Residue edits in a minibinder against a bacterial tRNA-binding protein

The site on this tRNA-binding protein, from an Acidimicrobiaceae bacterium, posed a problem of mixed chemistry. Its strands and neighbouring loops placed valines and leucines among serines and charged residues, so a binder had to cover nonpolar surface while leaving polar groups with either a partner or access to water.

Target sequence: MSPTGKFHRIDPEGLPYHPESLQRKPDVGLSELLALDVRVGRVVSVEDNDGARDPAYAISVDFGPAIGLLVTSAKVRNYGVDQLLGRLVVGVINLGSRKIASVLSEFLILGALMPDGTVKLLGFDDAEVVPGMSIG

Starting binder, 82 residues: SLEKAKEKVKRIIAQYIRYVRSQGKNSLAENFAKIKKKDTLEEIIRELEKLLKEDKENALIIKGLAKRSKHIYEEALEKAAQ

The two are predicted to dock like this:
């Protein structure tokens, strides 16, 4: 028996994101959810992230007047630049910073994780949603 | 290269101009446009840092652009030194 010994990324290519294959996580308390700082942001800039191993953009997002602009590397090349610029997105901003390739990732963008490794972003159907609003 | 990095930063500045105009911040957009025209990344970054000190109302936006521009510049310098 040969253990792999390697951690795969949480978003590997292929089937681990099929709904039928994802096991239910253990129950947690409400306090675990509330400890995450999840905010609405608006995409300000989109750059090719040429240093990333997987196709990705570097995306700068305005999270409102209390937080300001944060940058992340995100596998959202399934979107065009013009589809992303000005879009409202959802991000988790209190996970600490991580350097991925040449980009310091300061938040995690949220969406549906697709089996092909891309992300289908959350959206809002109302113009009253503004950067900095909390997600609950 | 430094020239590629400058072009990348100028594209980012153009996106910031579009953003701040959409927010009604036309004076800031004008200042970013002047900075975008500078000849070198070093000049662009210096002018962004100057603007950050002068425009407290928009400090978070200016800081975001300056920080991103500096990161791109420093990475390009690192690659040039290899």
């Amino acid at each position: 028996m040969s253990p792999t010994g390697k951690f795969h990324r949480i978003d590997p290519e292929g089937l681990p994101y099929h709904p039928e294959s994802l096991q239910r996580k253990p129950d947690v308390g409400l306090s675990e959810l509330l400890a995450l700082d999840v905010r609405v942001g608006r995409v300000v800039s989109v750059e090719d992230n040429d240093g990333a191993r997987d196709p990705a953009y570097a995306i700068s997002v305005d999270f409102g007047p209390a937080i300001g602009l944060l940058v992340t590397s995100a596998k959202v090349r399934n979107y065009g630049v013009d589809q992303l610029l000005g879009r409202l997105v959802v991000g988790v901003i209190n996970l600490g910073s991580r350097k991925i390739a040449s980009v310091l990732s300061e938040f995690l963008i949220l969406g549906a994780l697709m089996p092909d490794g891309t992300v289908k972003l959350l959206g809002f159907d109302d113009a009253e949603v503004v950067p900095g609003m909390s997600i609950g | 290269s430094l020239e590629k990095a400058k072009e990348k930063v100028k594209r980012i500045i153009a996106q910031y101009i579009r953003y701040v105009r959409s927010q009604g911040k036309n004076s800031l957009a004008e200042n970013f446009a002047k900075i975008k025209k500078k000849d070198t990344l070093e000049e662009i970054i210096r002018e962004l840092e100057k603007l950050l000190k002068e425009d407290k109302e928009n400090a978070l936006i200016i800081k975001g652009l300056a920080k991103r521009s500096k990161h791109i510049y420093e990475e390009a310098l690192e690659k040039a030194a290899q």

None of these binders was made or assayed, and all structures and outcomes are computed predictions. In the starting model, helix 1 of the binder lay along the target strand bearing V44, S45 and E47, while helix 4 reached the target loops around P65 and S102. Each round applied its edits to the best design so far.

Round 1 combined I12Y in helix 1 with I61M and I72V in helix 4. Binder I12 had rested against target E47, while the other two isoleucines had only grazed target L69 and E47, respectively. The variant scored far below the starting design and was dropped. It could not be placed reliably on the target. A tyrosine may have been too bulky at position 12, but its effect was not separable from the others.

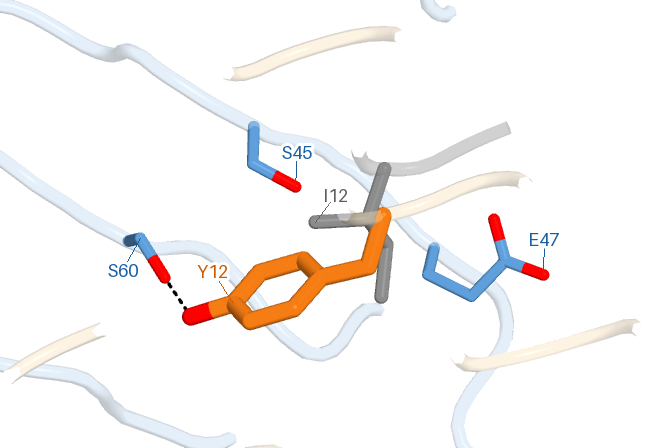
Edit I12Y, with the old side chain in gray, the new one in orange, and target S45, E47 and S60 in blue. Dashes in these pictures mark polar contacts in a single prediction; the discussion ignores those that don't recur across predictions.

In round 2, E75I replaced a helix 4 glutamate that had touched target S102 and hydrogen-bonded to it. The result scored about level with the starting design and was not kept. Isoleucine retained the contact without the bond, and binder H71 gained contact with target V103. The bond therefore seemed to contribute little, or to be offset by the new packing.

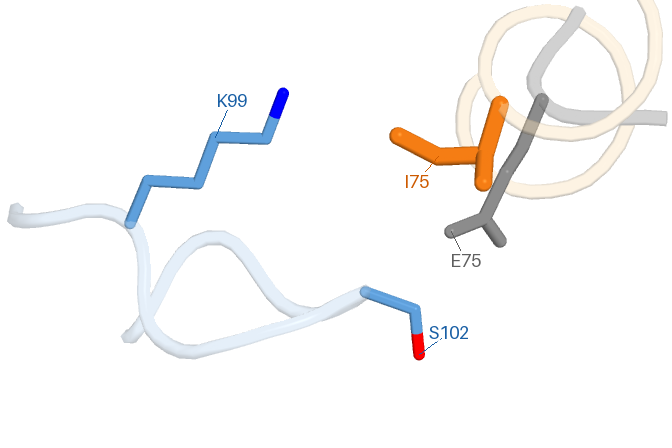
Edit E75I beside target K99 and S102.

Round 3 made Y16K, L60A and E75W. Binder Y16, in helix 1, had covered target V44, S45 and L69; in helix 4, the leucine had met target P65 and G68, and the glutamate target S102. Together the edits were predicted to destabilize the complex greatly, and no dependable arrangement emerged. Putting a charge in place of a ring over nonpolar residues was one plausible cause.

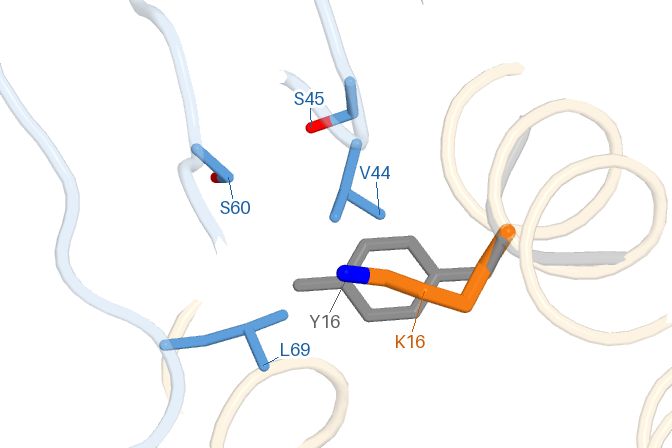
Edit Y16K, overlaid on the earlier design's pose, with target V44, S45, S60 and L69.

Round 4 grouped Y16K with Q15E and E75D. Besides the tyrosine and glutamate contacts just described, this affected binder Q15, which had lain against target S45 and L85 and hydrogen-bonded to the backbone of target V46. The variant scored far below the starting design, with its placement unresolved. Glutamate lacks the hydrogen-bond donor of glutamine, which may have compounded the loss of the ring.

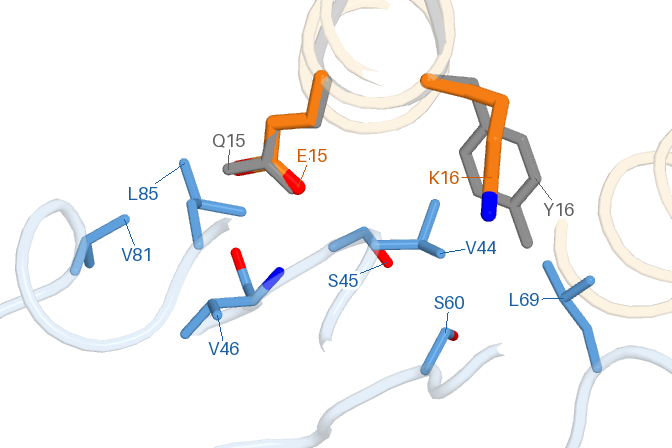
Edits Y16K and Q15E, overlaid on the earlier design's pose, near target V44, S45, V46, L69 and L85.

Round 5 tested L60A alone, shortening the leucine that had met target P65 and G68. Predicted stability was essentially unchanged, and the starting design was retained. Alanine only brushed target P65, G68 and L69, and hydrogen bonds from binder K8 to the target D48 backbone and from binder E75 to target S102 disappeared. The leucine apparently added little, which pointed to the other edits as the trouble in round 3.

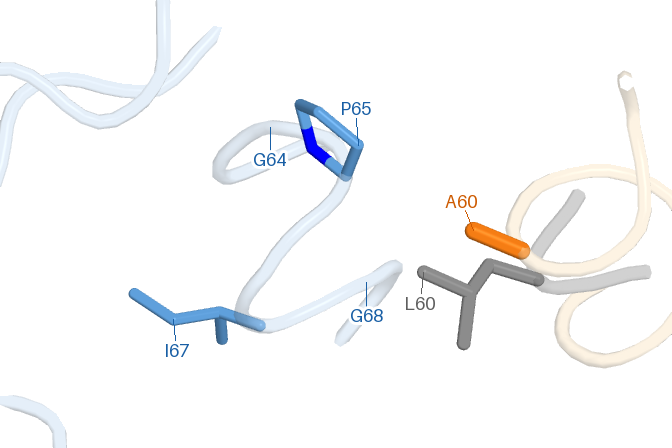
Edit L60A beside target G64, P65, I67 and G68.

Round 6 exchanged two basic residues through K8R and R68K. Both had formed salt bridges with target E47, from helices 1 and 4 respectively, and the lysine had also bonded to the target D48 backbone. The pair was predicted to destabilize the complex severely. No trustworthy structure was available to explain this, but preserving charge was evidently not enough.

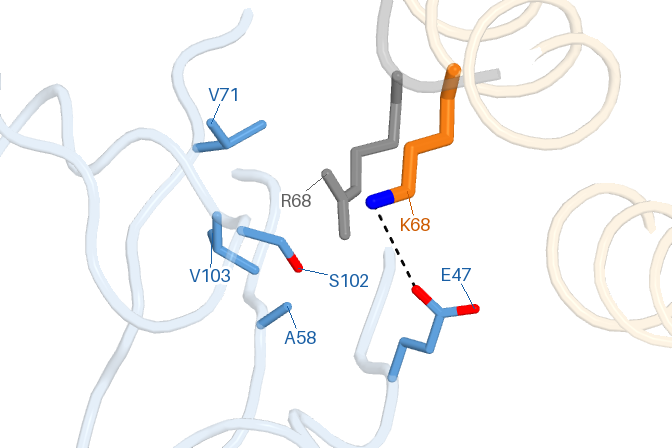
Edit R68K among target E47, A58, V71, S102 and V103.

Round 7 introduced I12E, L60F and E75R, at positions that had touched target E47, the target P65 loop and target S102, respectively. This variant scored above the starting design and became the best design so far. Binder F60 spread across target G64, P65, G68 and L69, binder E12 hydrogen-bonded to target S45, and binder R75 bonded to target S102. Target E47 traded its salt bridges with binder K8 and R68 for one with binder R11. A flat ring may have suited the backbone exposed by the loop's glycines, although no edit could be credited alone.

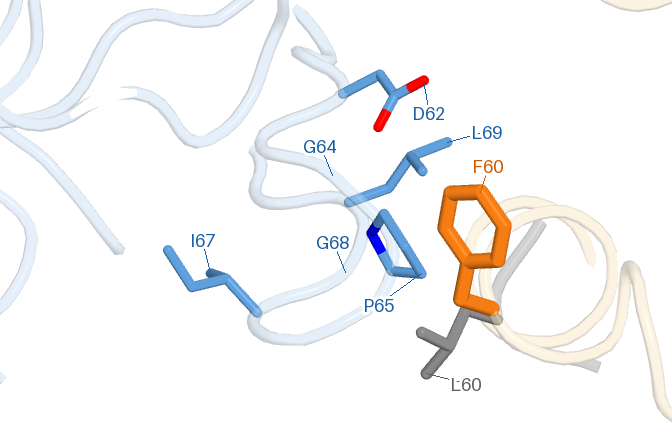
Edit L60F with target G64, P65, G68 and L69.

Round 8 altered helix 1 with R11N, Q15W and Y19R. The arginine had paired with target E47, the glutamine had bonded to the target V46 backbone, and the tyrosine had lain against target R42, V44 and D62, hydrogen-bonding to the last. The design scored far below that of round 7 and had no clear binding geometry. Removing several polar interactions, or bringing a positive charge near target R42, could have been responsible.

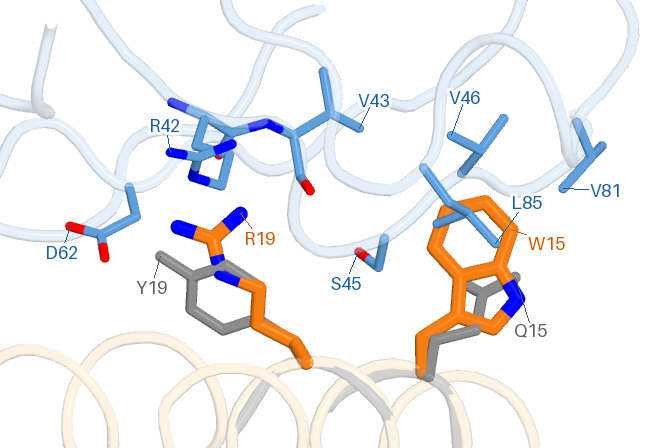
Edits Q15W and Y19R, overlaid on the earlier design's pose, near target R42, S45, V46 and D62.

In round 9, Y19F removed the hydroxyl that had bonded to target D62, and F60I removed the ring lying across the target P65 loop. These edits were predicted to destabilize the complex substantially, leaving the new contacts uncertain. The lost hydrogen bond and a poorer fit of branched isoleucine against the loop were both possible explanations.

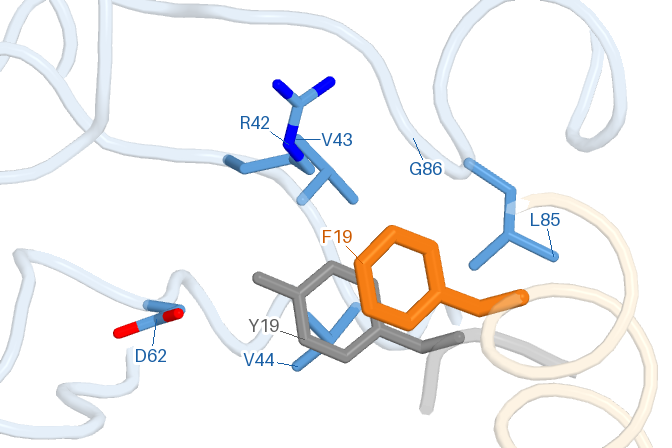
Edit Y19F beside target R42, V44 and D62.

Round 10 applied Q15I, Y16M and R18K. The glutamine and tyrosine had covered the target strand around S45, and the arginine had formed a salt bridge with target D82. The variant scored far below the best design so far and yielded no reliable complex. Lysine kept the charge, so the likelier costs were the glutamine's backbone hydrogen bond and the tyrosine's broad face.

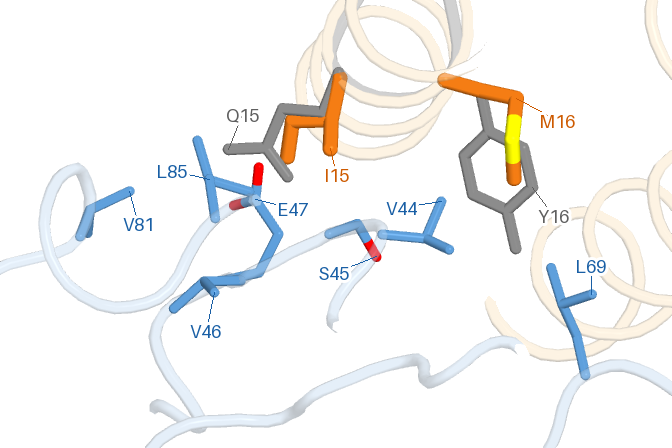
Edits Q15I and Y16M, overlaid on the earlier design's pose, near target V44, S45, V46 and L69.

Round 11 made the single edit F60Y, adding a hydroxyl to the ring over target G64, P65, G68 and L69. It scored on a par with the best design so far, and phenylalanine stayed. Tyrosine covered the same residues, though binder E12 lost its packing against target S45. The loop appeared indifferent to the hydroxyl.

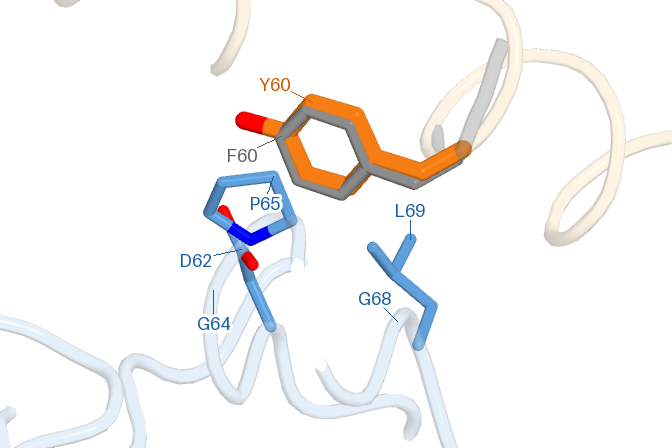
Edit F60Y with target D62, G64, P65, G68 and L69.

Round 12 brought together E12T, Q15W and F60M. The glutamate had bonded to target S45, the glutamine to the target V46 backbone, and the phenylalanine had covered the target P65 loop. The combination was predicted to destabilize the complex strongly, and its placement was uncertain. Tryptophan may have crowded the strand where the slimmer amide had fitted, although the other edits could also have contributed.

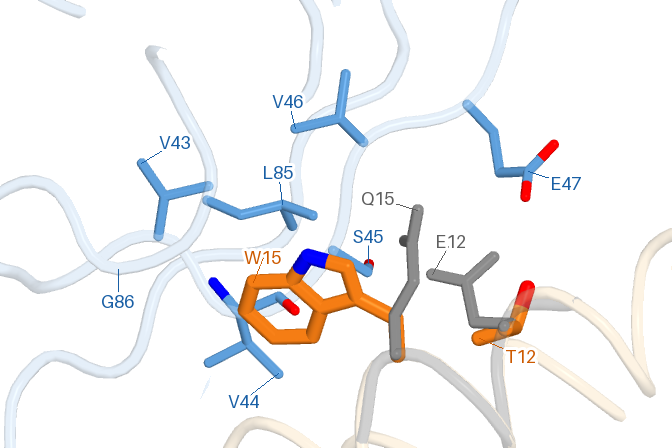
Edits Q15W and E12T, overlaid on the earlier design's pose, near target S45, V46, E47 and L85.

Round 13 paired A33E, at a helix 2 position without persistent target contact, with F60Y at the ring covering the target P65 loop. The variant scored neither clearly above nor below the best design so far and was set aside. Binder E33 likewise made no lasting contact, and tyrosine preserved the loop packing, again suggesting that the two rings were interchangeable.

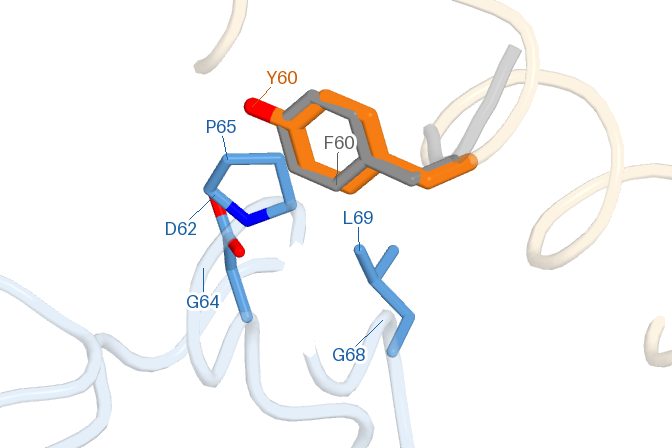
Edit F60Y beside target G64, P65, G68 and L69.

In round 14, Q15R replaced the glutamine that had met target S45, V46 and L85, while K67S removed a helix 4 salt bridge to target E106. This design scored far below the best design so far, without a credible bound structure. Arginine might have been too long to keep the backbone hydrogen bond, and serine could not replace the ion pair.

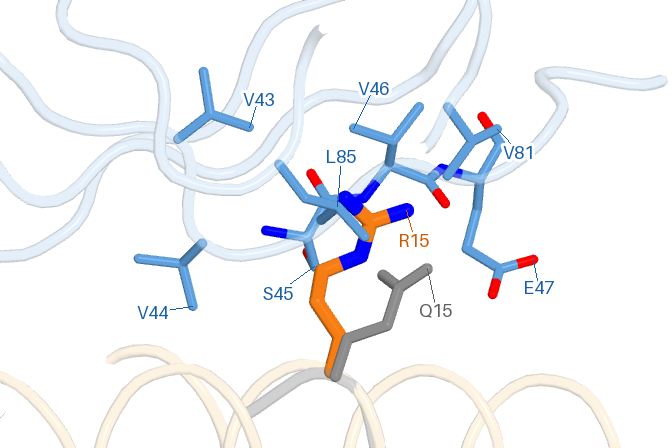
Edit Q15R, overlaid on the earlier design's pose, near target S45, V46, V81 and L85.

Round 15 combined E12I with R68W. The glutamate had bonded to target S45, whereas the arginine now only skimmed target A58 and V103. The edits were predicted to stabilize the complex, and both were carried forward. Binder I12 again rested on target E47, and binder W68 settled against target A58 and V71. Binder Q15 gained a hydrogen bond to target S45 while losing contact with target L85, and binder Y16 gained packing and a bond with target S60. The gain plausibly came from covering a nonpolar patch, from better seating of helix 1, or from both.

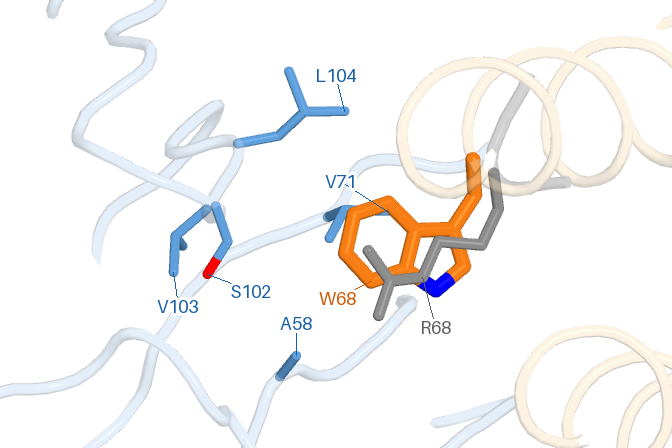
Edit R68W among target A58, V71, S102, V103 and L104.

Round 16 made W68Y, changing only the ring that had lain against target A58 and V71. It scored above the round 15 design and replaced it. Tyrosine kept the contact with target V71 and touched target S60 instead of A58. The smaller ring with its polar tip probably matched this boundary between valine and serine better, although no new hydrogen bond was seen.

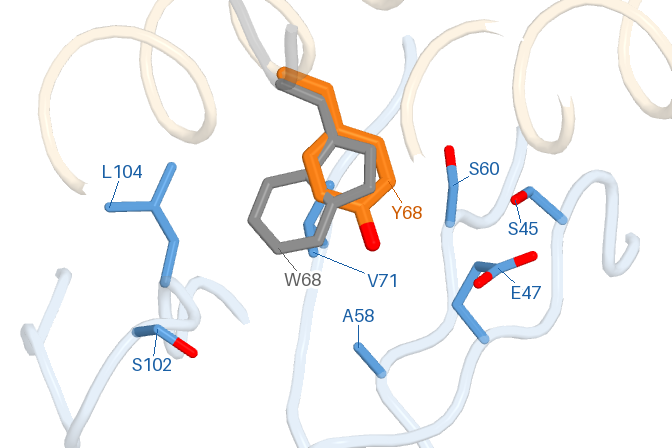
Edit W68Y with target E47, A58, S60 and V71.

Round 17 made Y16Q and F60R. The tyrosine had contacted target V44, S45, S60 and L69, and the phenylalanine had covered the target P65 loop. The pair was predicted to destabilize the complex greatly and was discarded. Binder Q16 reached only target V44, while binder R60 bonded to the backbone of target P65 and A66 and touched target A66 and I67. Binder I61 shifted from target L69 to D62 and G68, and hydrogen bonds from binder Q15 to target S45 and from binder K67 to the target L69 backbone were lost. The new contacts apparently could not compensate for losing both rings.

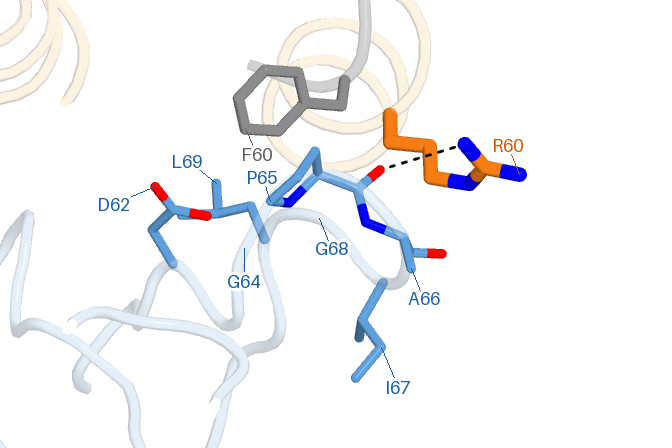
Edit F60R beside target P65, A66, I67, G68 and L69.

The best design overall came from round 16. It scored far above the starting design, had a confidently modelled interface, and differed from the start by L60F, R68Y and E75R.

Final sequence: SLEKAKEKVKRIIAQYIRYVRSQGKNSLAENFAKIKKKDTLEEIIRELEKLLKEDKENAFIIKGLAKYSKHIYERALEKAAQ

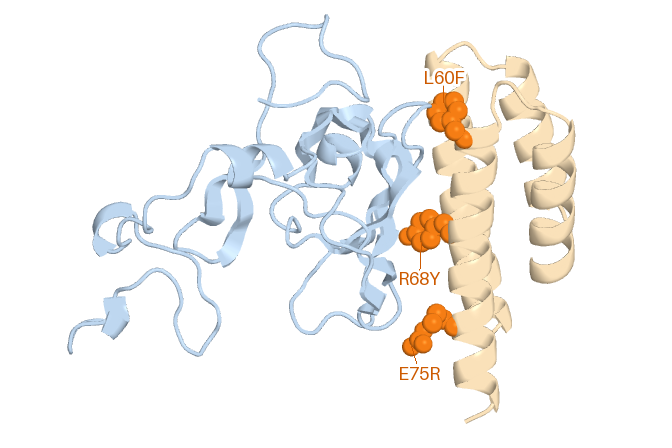
The final complex, with the target in pale blue, the binder in pale orange, and side chains that differ from the start as orange spheres.

On binder helix 1, the predictions favored side chains that combined packing with hydrogen bonding: Q15 against target S45 and the V46 backbone, Y16 across target V44, S45, S60 and L69, and Y19 at target R42, V44 and D62. Every variant altering one of these scored far lower, though always with other edits present. Binder K8, R11 and I12 surrounded target E47, with the arginine supplying the salt bridge.

On binder helix 4, the predictions favored phenylalanine or tyrosine at position 60, over the target's glycine and proline loop, and tyrosine at position 68, against target S60 and V71. The preference for tyrosine over tryptophan there was the only gain traced to a single edit. Binder K67 supplied a positive partner for target E106, and binder H71 lay along target S102 to L104, whereas position 75 accommodated acidic, nonpolar and basic residues. Overall, the predictions favored keeping the glutamine at position 15 and the aromatic cover on both helices, and avoiding combinations that traded those rings for charged or flexible side chains.